# Interface edits in a minibinder against a Flavobacteriales DinB family protein

The target was a DinB family protein from Flavobacteriales.

Target sequence: MPLLQQIEFLEKVIPSANKINLSVSDKRVDWHIDHSLKVIIYTSKALIASNPEDYKWKFNKWRFIIFIKGSFPRGKAKAPKRVTPKEIITTTEIQEQLAEAKELVINLKNLPKKSNFEHPIFGMLKRDKSITFIGMHTQHHINIINDILKV

Starting binder sequence: MTKEEALELIKKAMELDDEEEAYKLLSKVINYFGLPFVVYIMSGGNPDDEEKMKKLREAKTPEEKLKVLD

Predicted structure:
Amino acid sequence: MPLLQQIEFLEKVIPSANKINLSVSDKRVDWHIDHSLKVIIYTSKALIASNPEDYKWKFNKWRFIIFIKGSFPRGKAKAPKRVTPKEIITTTEIQEQLAEAKELVINLKNLPKKSNFEHPIFGMLKRDKSITFIGMHTQHHINIINDILKV
Amino acid sequence: MTKEEALELIKKAMELDDEEEAYKLLSKVINYFGLPFVVYIMSGGNPDDEEKMKKLREAKTPEEKLKVLD
């Protein structure tokens, strides 16, 4: 699914921002929205700022396993601080991040193929793998949001 | 394909600096032994979730070897 449709889903669930279901996640819906948007924005900006000539592929077993599976396991990875939501998450901040994320993702495919992003677990990802990473990561949190709201 | 051949192909793939060539080698093993086998080898086999990767599911193929790989 295109990243834009995922971002639009995150926008649609803003009215449920304060909902929580502890049997599914110890975070509210707004945490998942904000975290997803931070990852989209951070990764997109890293790709834009990267030098394609710096890209070097190295084998990474977790990248191989997870990208073949196509989904992230729940509760296994911790969010890095740079993409961890603040304690208080405002609707204004979410709306600003939505607008920025939408603008950034539209142009990702126009970047050089070897634009790159260094992931702390998966290593260096070039353009298309980074787009796939954002898609899988965002879908992971969308699935959690849907499970929170199914009560 | 023998167990030793599969292990060597996986090892070579993990050492290559060319993504397409690495995935070519892995595909040979995947086509013969299945993806669960390759994942098991790469994971070291130790914290295999006894939740089982049910290598039993693939109980057919060079069957015994999947089991021998503990």

All structures and effects on binding described here were predicted by computation, not measured in a laboratory.

## Trial 1: M42L/L66Q

In the M42L/L66Q variant, predicted recognition of the target was better. In binder helix 3, Leu42 kept methionine's contacts with target Phe59 and Phe64 and added Ile65, suggesting that a branched side chain fitted this hydrophobic patch well. Binder Gln66 only grazed target Lys69, although the two edits were not separated. The variant became the parent sequence.

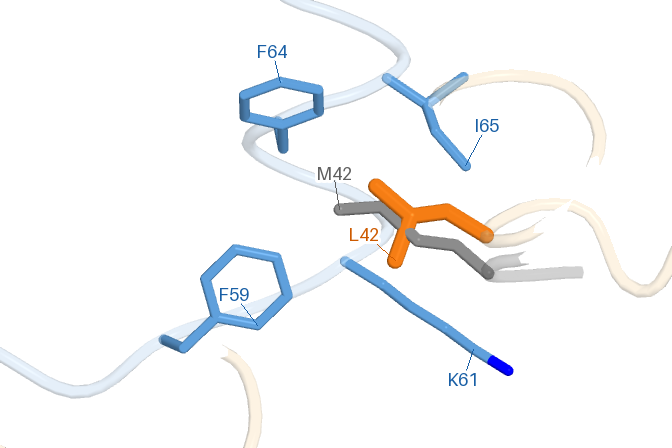
M42L with target Phe59, Lys61, Phe64 and Ile65, showing the old side chain in gray, the new in orange and target residues in blue. Here and below, any dashes link polar atoms that lie close in one sampled model; the text goes by what most predictions agree on, which may be fewer bonds.

## Trial 2: E19L/L42M

Predicted affinity for the E19L/L42M variant fell sharply, and no reliable binding arrangement emerged. In the parent sequence, Glu19 lay against target Trp57 and Leu42 reached target Ile65. Because the starting binder had formed an interface with Met42, losing Glu19 may have been the greater problem.

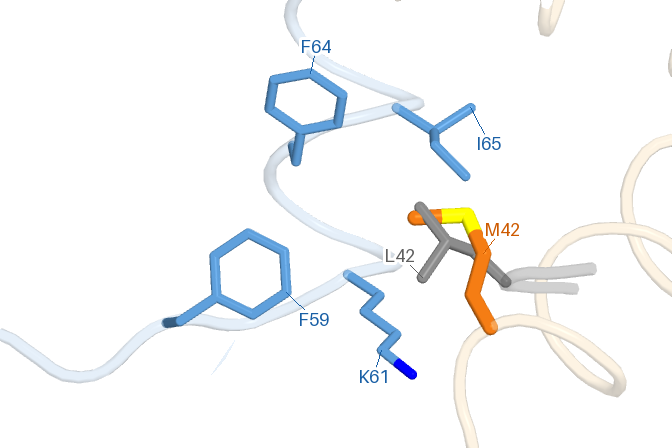
L42M with target Phe59, Lys61, Phe64 and Ile65.

## Trial 3: E19N/Y23F

Under E19N/Y23F, modelled binding was far worse, and the binder could not be placed with confidence. Binder Glu19 and Tyr23, both in helix 2, had contacted target Trp57 and Phe64, respectively. The edits removed a charge and a hydroxyl group, and either loss could have mattered.

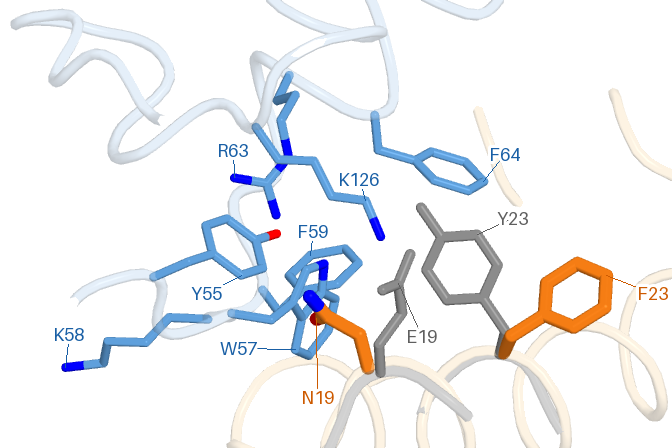
E19N/Y23F overlaid on the parent pose, with target Tyr55, Trp57, Lys58, Phe59, Arg63, Phe64 and Lys126.

## Trial 4: M14L/D70N

When introduced into this binder, M14L/D70N impaired predicted binding. Leu14 in binder helix 1 touched target Phe59 just as methionine had, and binder residue 70 made no lasting contact in either form. The contacts did not explain the decline.

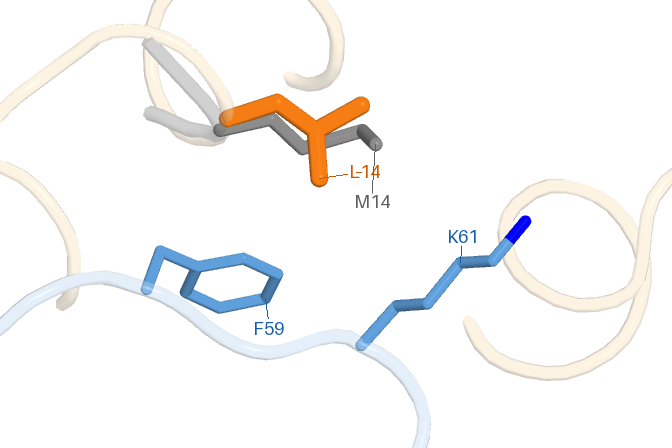
M14L with target Phe59 and Lys61.

## Trial 5: D17M/L26M

Once D17M/L26M was introduced, the computed interaction weakened greatly. Binder residue 17 still skimmed target Trp57, but residue 26 traded target Phe59 for Ile68 while keeping Phe64. The binder shifted: its Lys11 met target Phe59, and its Glu15 met target Lys58 and hydrogen-bonded to the Phe59 backbone. These gains apparently failed to offset binder Leu35 leaving target Phe64 and Ile68, and binder Val38 leaving Phe64.

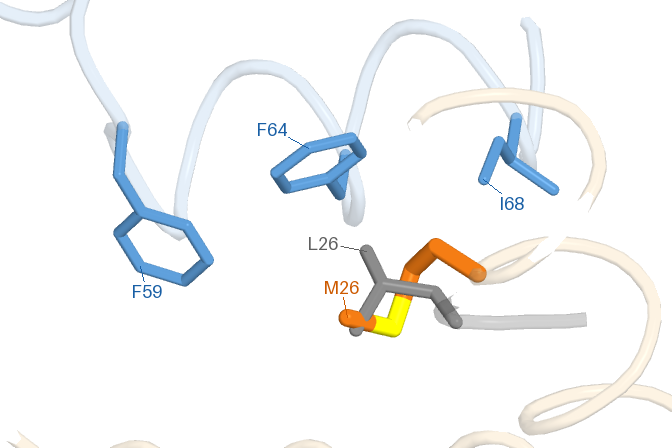
L26M with target Phe59, Phe64 and Ile68, the parent binder overlaid on the new pose.

## Trial 6: E19D/Y23D

E19D/Y23D put predicted binding far below that of the parent sequence, with no dependable complex. Binder Asp19 kept the charge but shortened the side chain that had met target Trp57. Binder Asp23 replaced an aromatic ring with a carboxylate, probably a poor neighbor for target Phe64.

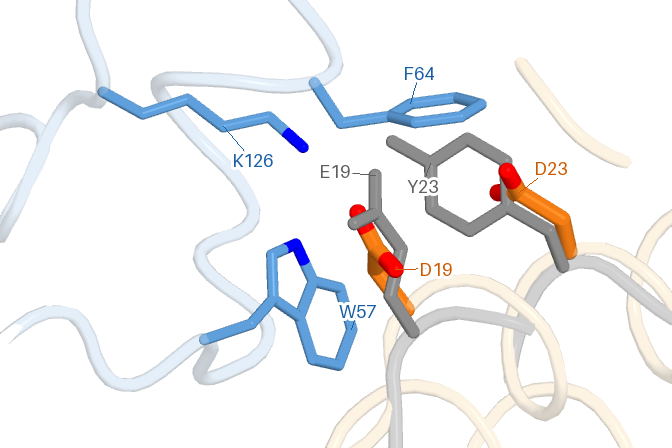
E19D/Y23D overlaid on the parent pose, with target Trp57, Phe64 and Lys126.

## Trial 7: M14Y/V38L

In the M14Y/V38L variant, predicted recognition was much poorer, and the binder's placement was uncertain. Binder Met14 had rested on target Phe59, and binder Val38 on target Phe64. Both replacements were larger and may have crowded these rings.

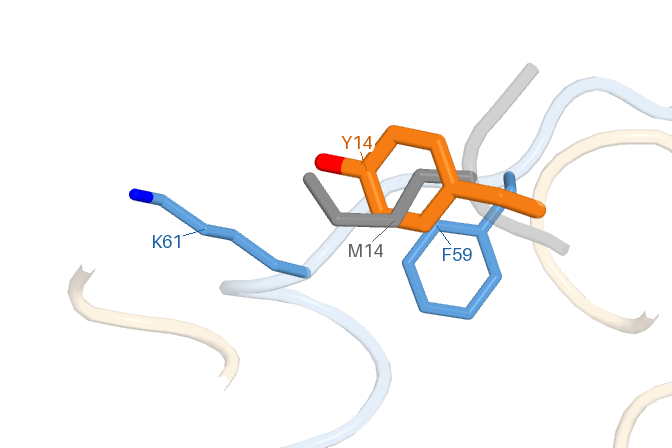
M14Y with target Phe59 and Lys61.

## Trial 8: E19T/V38P

Predicted affinity for the E19T/V38P variant dropped steeply, leaving no trustworthy pose. Threonine offered less reach toward target Trp57 than binder Glu19 had. Proline, which lacks a backbone amide hydrogen, may have distorted binder helix 3 where Val38 had met target Phe64.

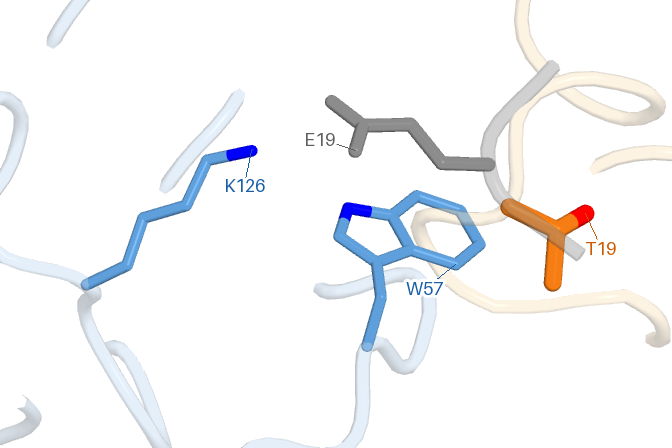
E19T overlaid on the parent pose, with target Trp57 and Lys126.

## Trial 9: D17G/E19N

Under D17G/E19N, computed binding was much worse, and the complex was poorly defined. Both binder residues had touched target Trp57, Asp17 only lightly. Glycine may have loosened the loop before helix 2, while asparagine left position 19 shorter and uncharged.

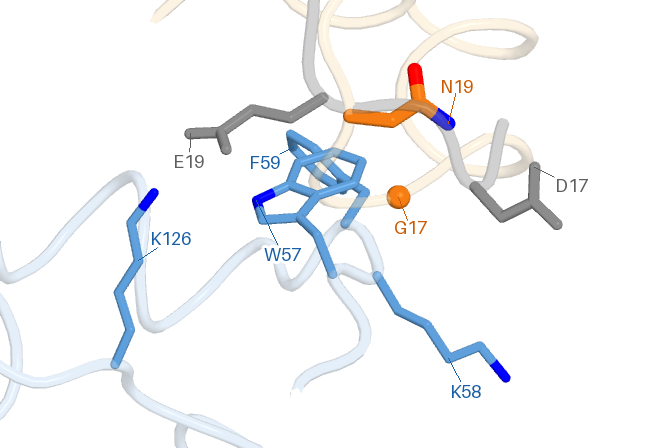
D17G/E19N overlaid on the parent pose, with target Trp57, Lys58, Phe59 and Lys126.

## Trial 10: E19S/A22R

Introducing E19S/A22R severely impaired modelled binding, and no convincing pose remained. Binder Glu19 and Ala22 had both lain against target Trp57. Serine may have covered too little of the indole ring, or arginine may have been too bulky for the space alanine had occupied.

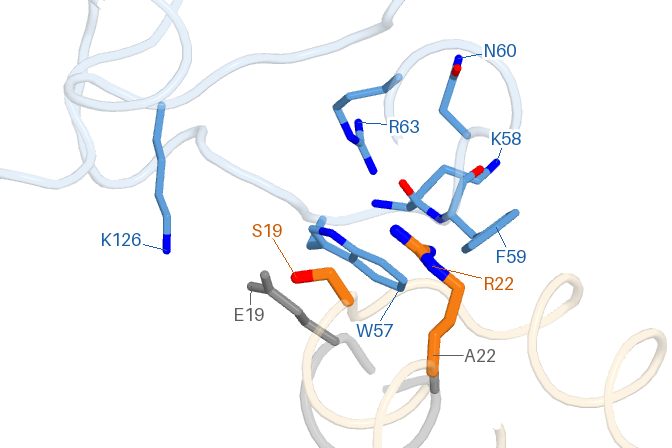
E19S/A22R overlaid on the parent pose, with target Trp57, Lys58, Phe59, Asn60, Arg63 and Lys126.

## Trial 11: D18N/A22S

Once D18N/A22S was introduced, the predicted interaction strengthened. Binder Asn18, in the loop, still only brushed target Trp57, and binder Ser22 sat against that ring as alanine had. Serine was apparently small enough to fit, but the unchanged contacts did not explain the gain. Both edits were carried into the parent sequence.

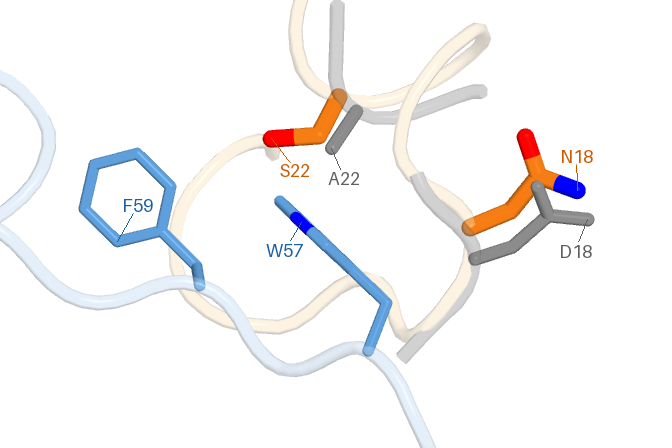
D18N/A22S with target Trp57 and Phe59.

## Trial 12: S43T/K65Q

S43T/K65Q raised predicted binding above that of the parent sequence. In binder helix 3, Ser43 had grazed target Trp62 and Ile65, whereas Thr43 settled against Trp62, plausibly through its added methyl group. Binder residue 65 made no stable contact before or after. Elsewhere, binder Glu19 gained a salt bridge to target Lys129, so the benefit may not have been purely local. This variant became the parent sequence.

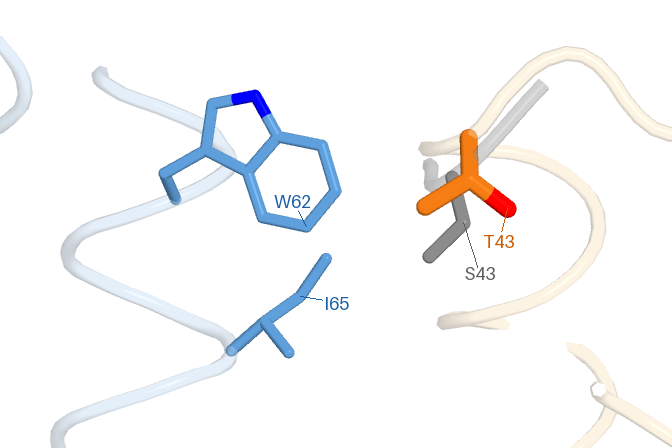
S43T with target Trp62 and Ile65.

## Trial 13: D17S/L42K

In the D17S/L42K variant, modelled recognition was far poorer, with no reliable placement. Binder Leu42 had contacted target Phe59, Lys61, Phe64 and Ile65, whereas binder Asp17 scarcely reached target Trp57. A positive charge in a largely hydrophobic site, beside a target lysine, was the likelier cause.

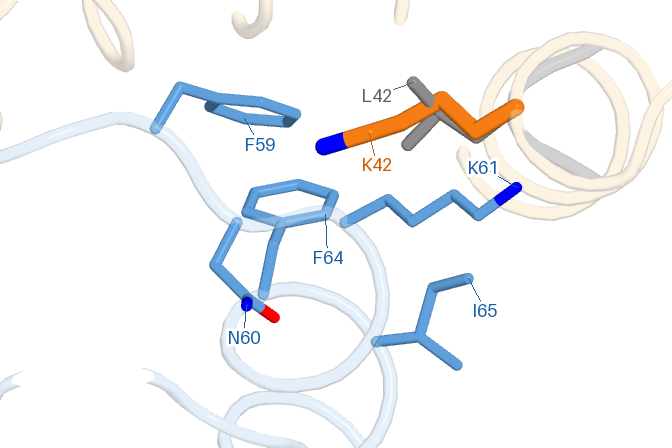
L42K overlaid on the parent pose, with target Phe59, Asn60, Lys61, Phe64 and Ile65.

## Trial 14: N18Q/T43A

Predicted affinity for the N18Q/T43A variant went down. Binder residue 18 stayed at the edge of target Trp57, while Ala43 only skimmed target Trp62 and Ile65, and the salt bridge from binder Glu19 to target Lys129 disappeared. This resembled the earlier interface with Ser43, consistent with a benefit from threonine's extra bulk.

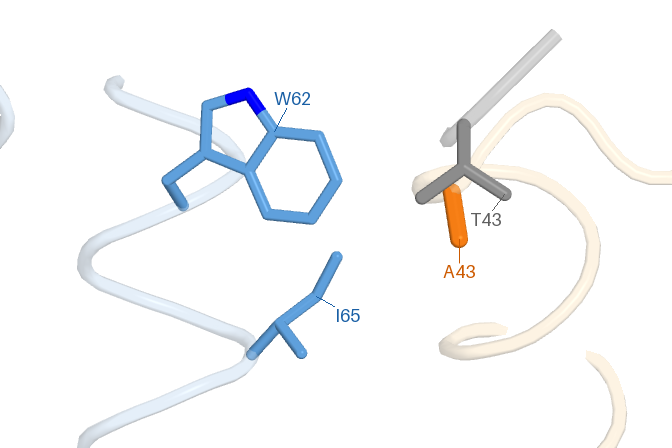
T43A with target Trp62 and Ile65.

## Trial 15: M14F/T43F

Under M14F/T43F, computed binding was worse. Binder Phe14 retained target Phe59, which binder Tyr23 now also touched, and binder Phe43 spread from target Trp62 to Lys61 and Ile65. However, binder Leu35 lost target Ile68 and binder Leu42 lost target Lys61, suggesting that the larger rings disturbed existing packing.

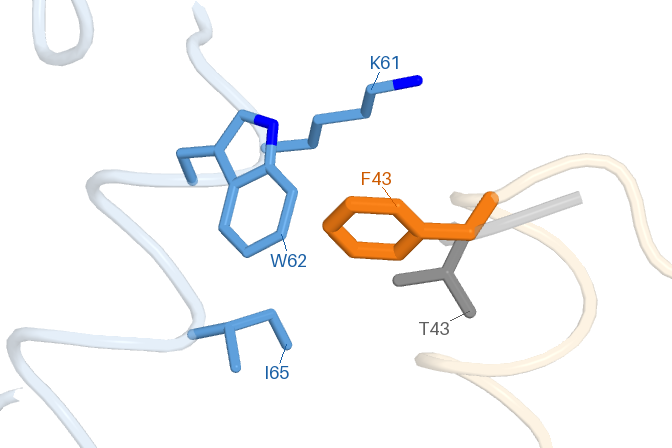
T43F with target Lys61, Trp62 and Ile65.

## Trial 16: A13L/L42F

When introduced into this binder, A13L/L42F impaired predicted binding. Binder Leu13 engaged target Phe59 more fully than alanine had, and binder Phe42 kept leucine's partners while adding a backbone hydrogen bond to target Lys61. The added bulk may have carried a cost elsewhere, since binder Val39 lost target Ile65 and binder Glu19 lost its salt bridge to target Lys129.

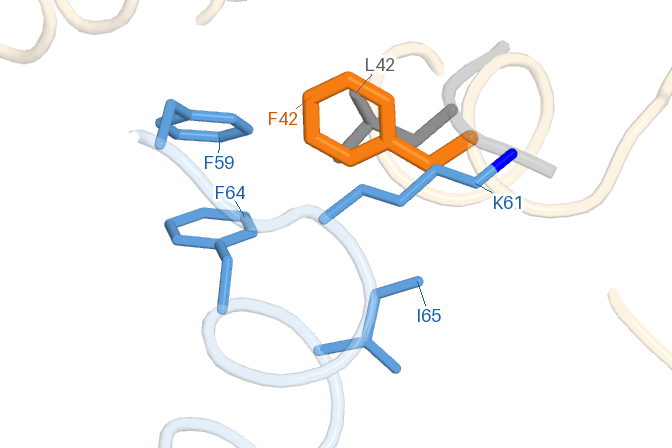
L42F with target Phe59, Lys61, Phe64 and Ile65.

## Trial 17: D17L/V38W

With D17L/V38W in place, the modelled interaction weakened drastically, and the pose became uncertain. In the parent sequence, Asp17 and Val38 made only glancing contact with target Trp57 and Phe64, respectively. Tryptophan may have overfilled the space beside Phe64, or the binder loop may have depended on its aspartate.

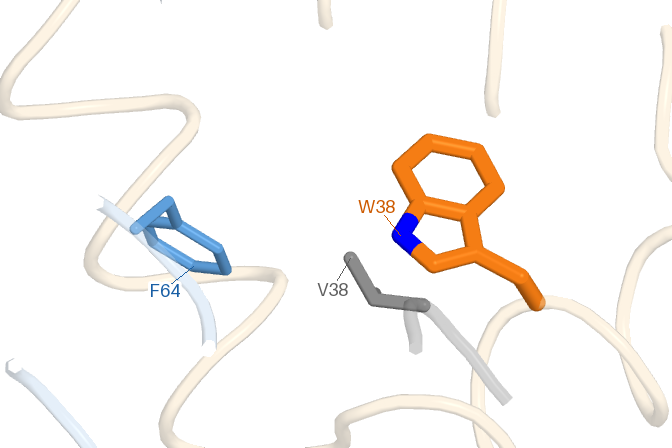
V38W overlaid on the parent pose, with target Phe64.

## Trial 18: A13R/N18R

A13R/N18R left predicted binding far below that of the parent sequence, without a credible complex. Binder Ala13 and Asn18 had lightly touched target Phe59 and Trp57, respectively. Long, cationic arginines probably suited this aromatic, lysine-rich stretch of the target poorly.

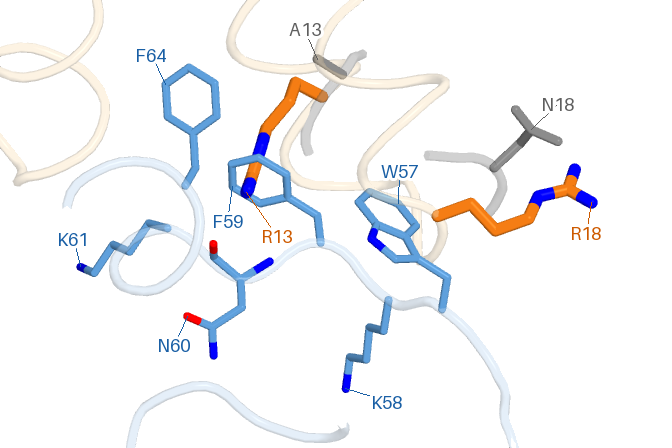
A13R/N18R overlaid on the parent pose, with target Trp57, Lys58, Phe59, Asn60, Lys61 and Phe64.

## Trial 19: N18F/L42M

In the N18F/L42M variant, predicted recognition was much poorer, and the binder had no well-defined position. Binder Phe18 placed a large hydrophobic ring in a polar loop near target Trp57. Binder Met42 may have surrendered leucine's contacts with target Lys61 and Ile65, but it had supported an interface in the starting binder, so the loop edit probably contributed.

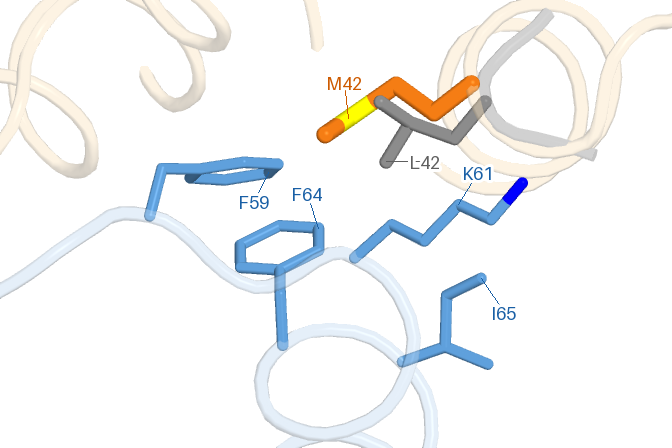
L42M overlaid on the parent pose, with target Phe59, Lys61, Phe64 and Ile65.

## D18N/A22S/M42L/S43T/K65Q/L66Q

The best design came from trial 12 and included the edits of trials 1 and 11. Its predicted binding was far better than that of the starting binder, and its interface was modelled with confidence.

Final binder sequence: MTKEEALELIKKAMELDNEEESYKLLSKVINYFGLPFVVYILTGGNPDDEEKMKKLREAKTPEEQQKVLD

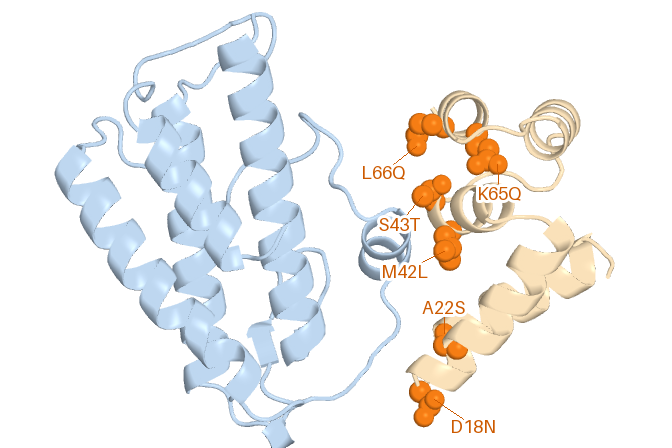
The final complex, with the target in pale blue, the binder in pale orange and side chains that differ from the start as orange spheres.

The predictions favored a hydrophobic binder face built mostly from medium-sized side chains. Binder Met14, Tyr23, Leu26, Leu35, Val39 and Leu42 together covered target Phe59, Phe64, Ile65 and Ile68, with Leu42 also reaching Lys61. At target Trp57, they favored binder Tyr23, a small residue such as Ser22, and Glu19, which also paired with target Lys129. At target Trp62, binder designs with Thr43 fared better than those with serine, alanine or phenylalanine.

The predictions disfavored replacing binder Glu19 or Asp17, adding positive charge at positions 13, 18, 22 or 42, placing proline at 38, and putting aromatic rings at 14, 18, 38, 42 or 43, even where these added contacts. Because every trial combined two edits, these preferences for individual positions remained inferences.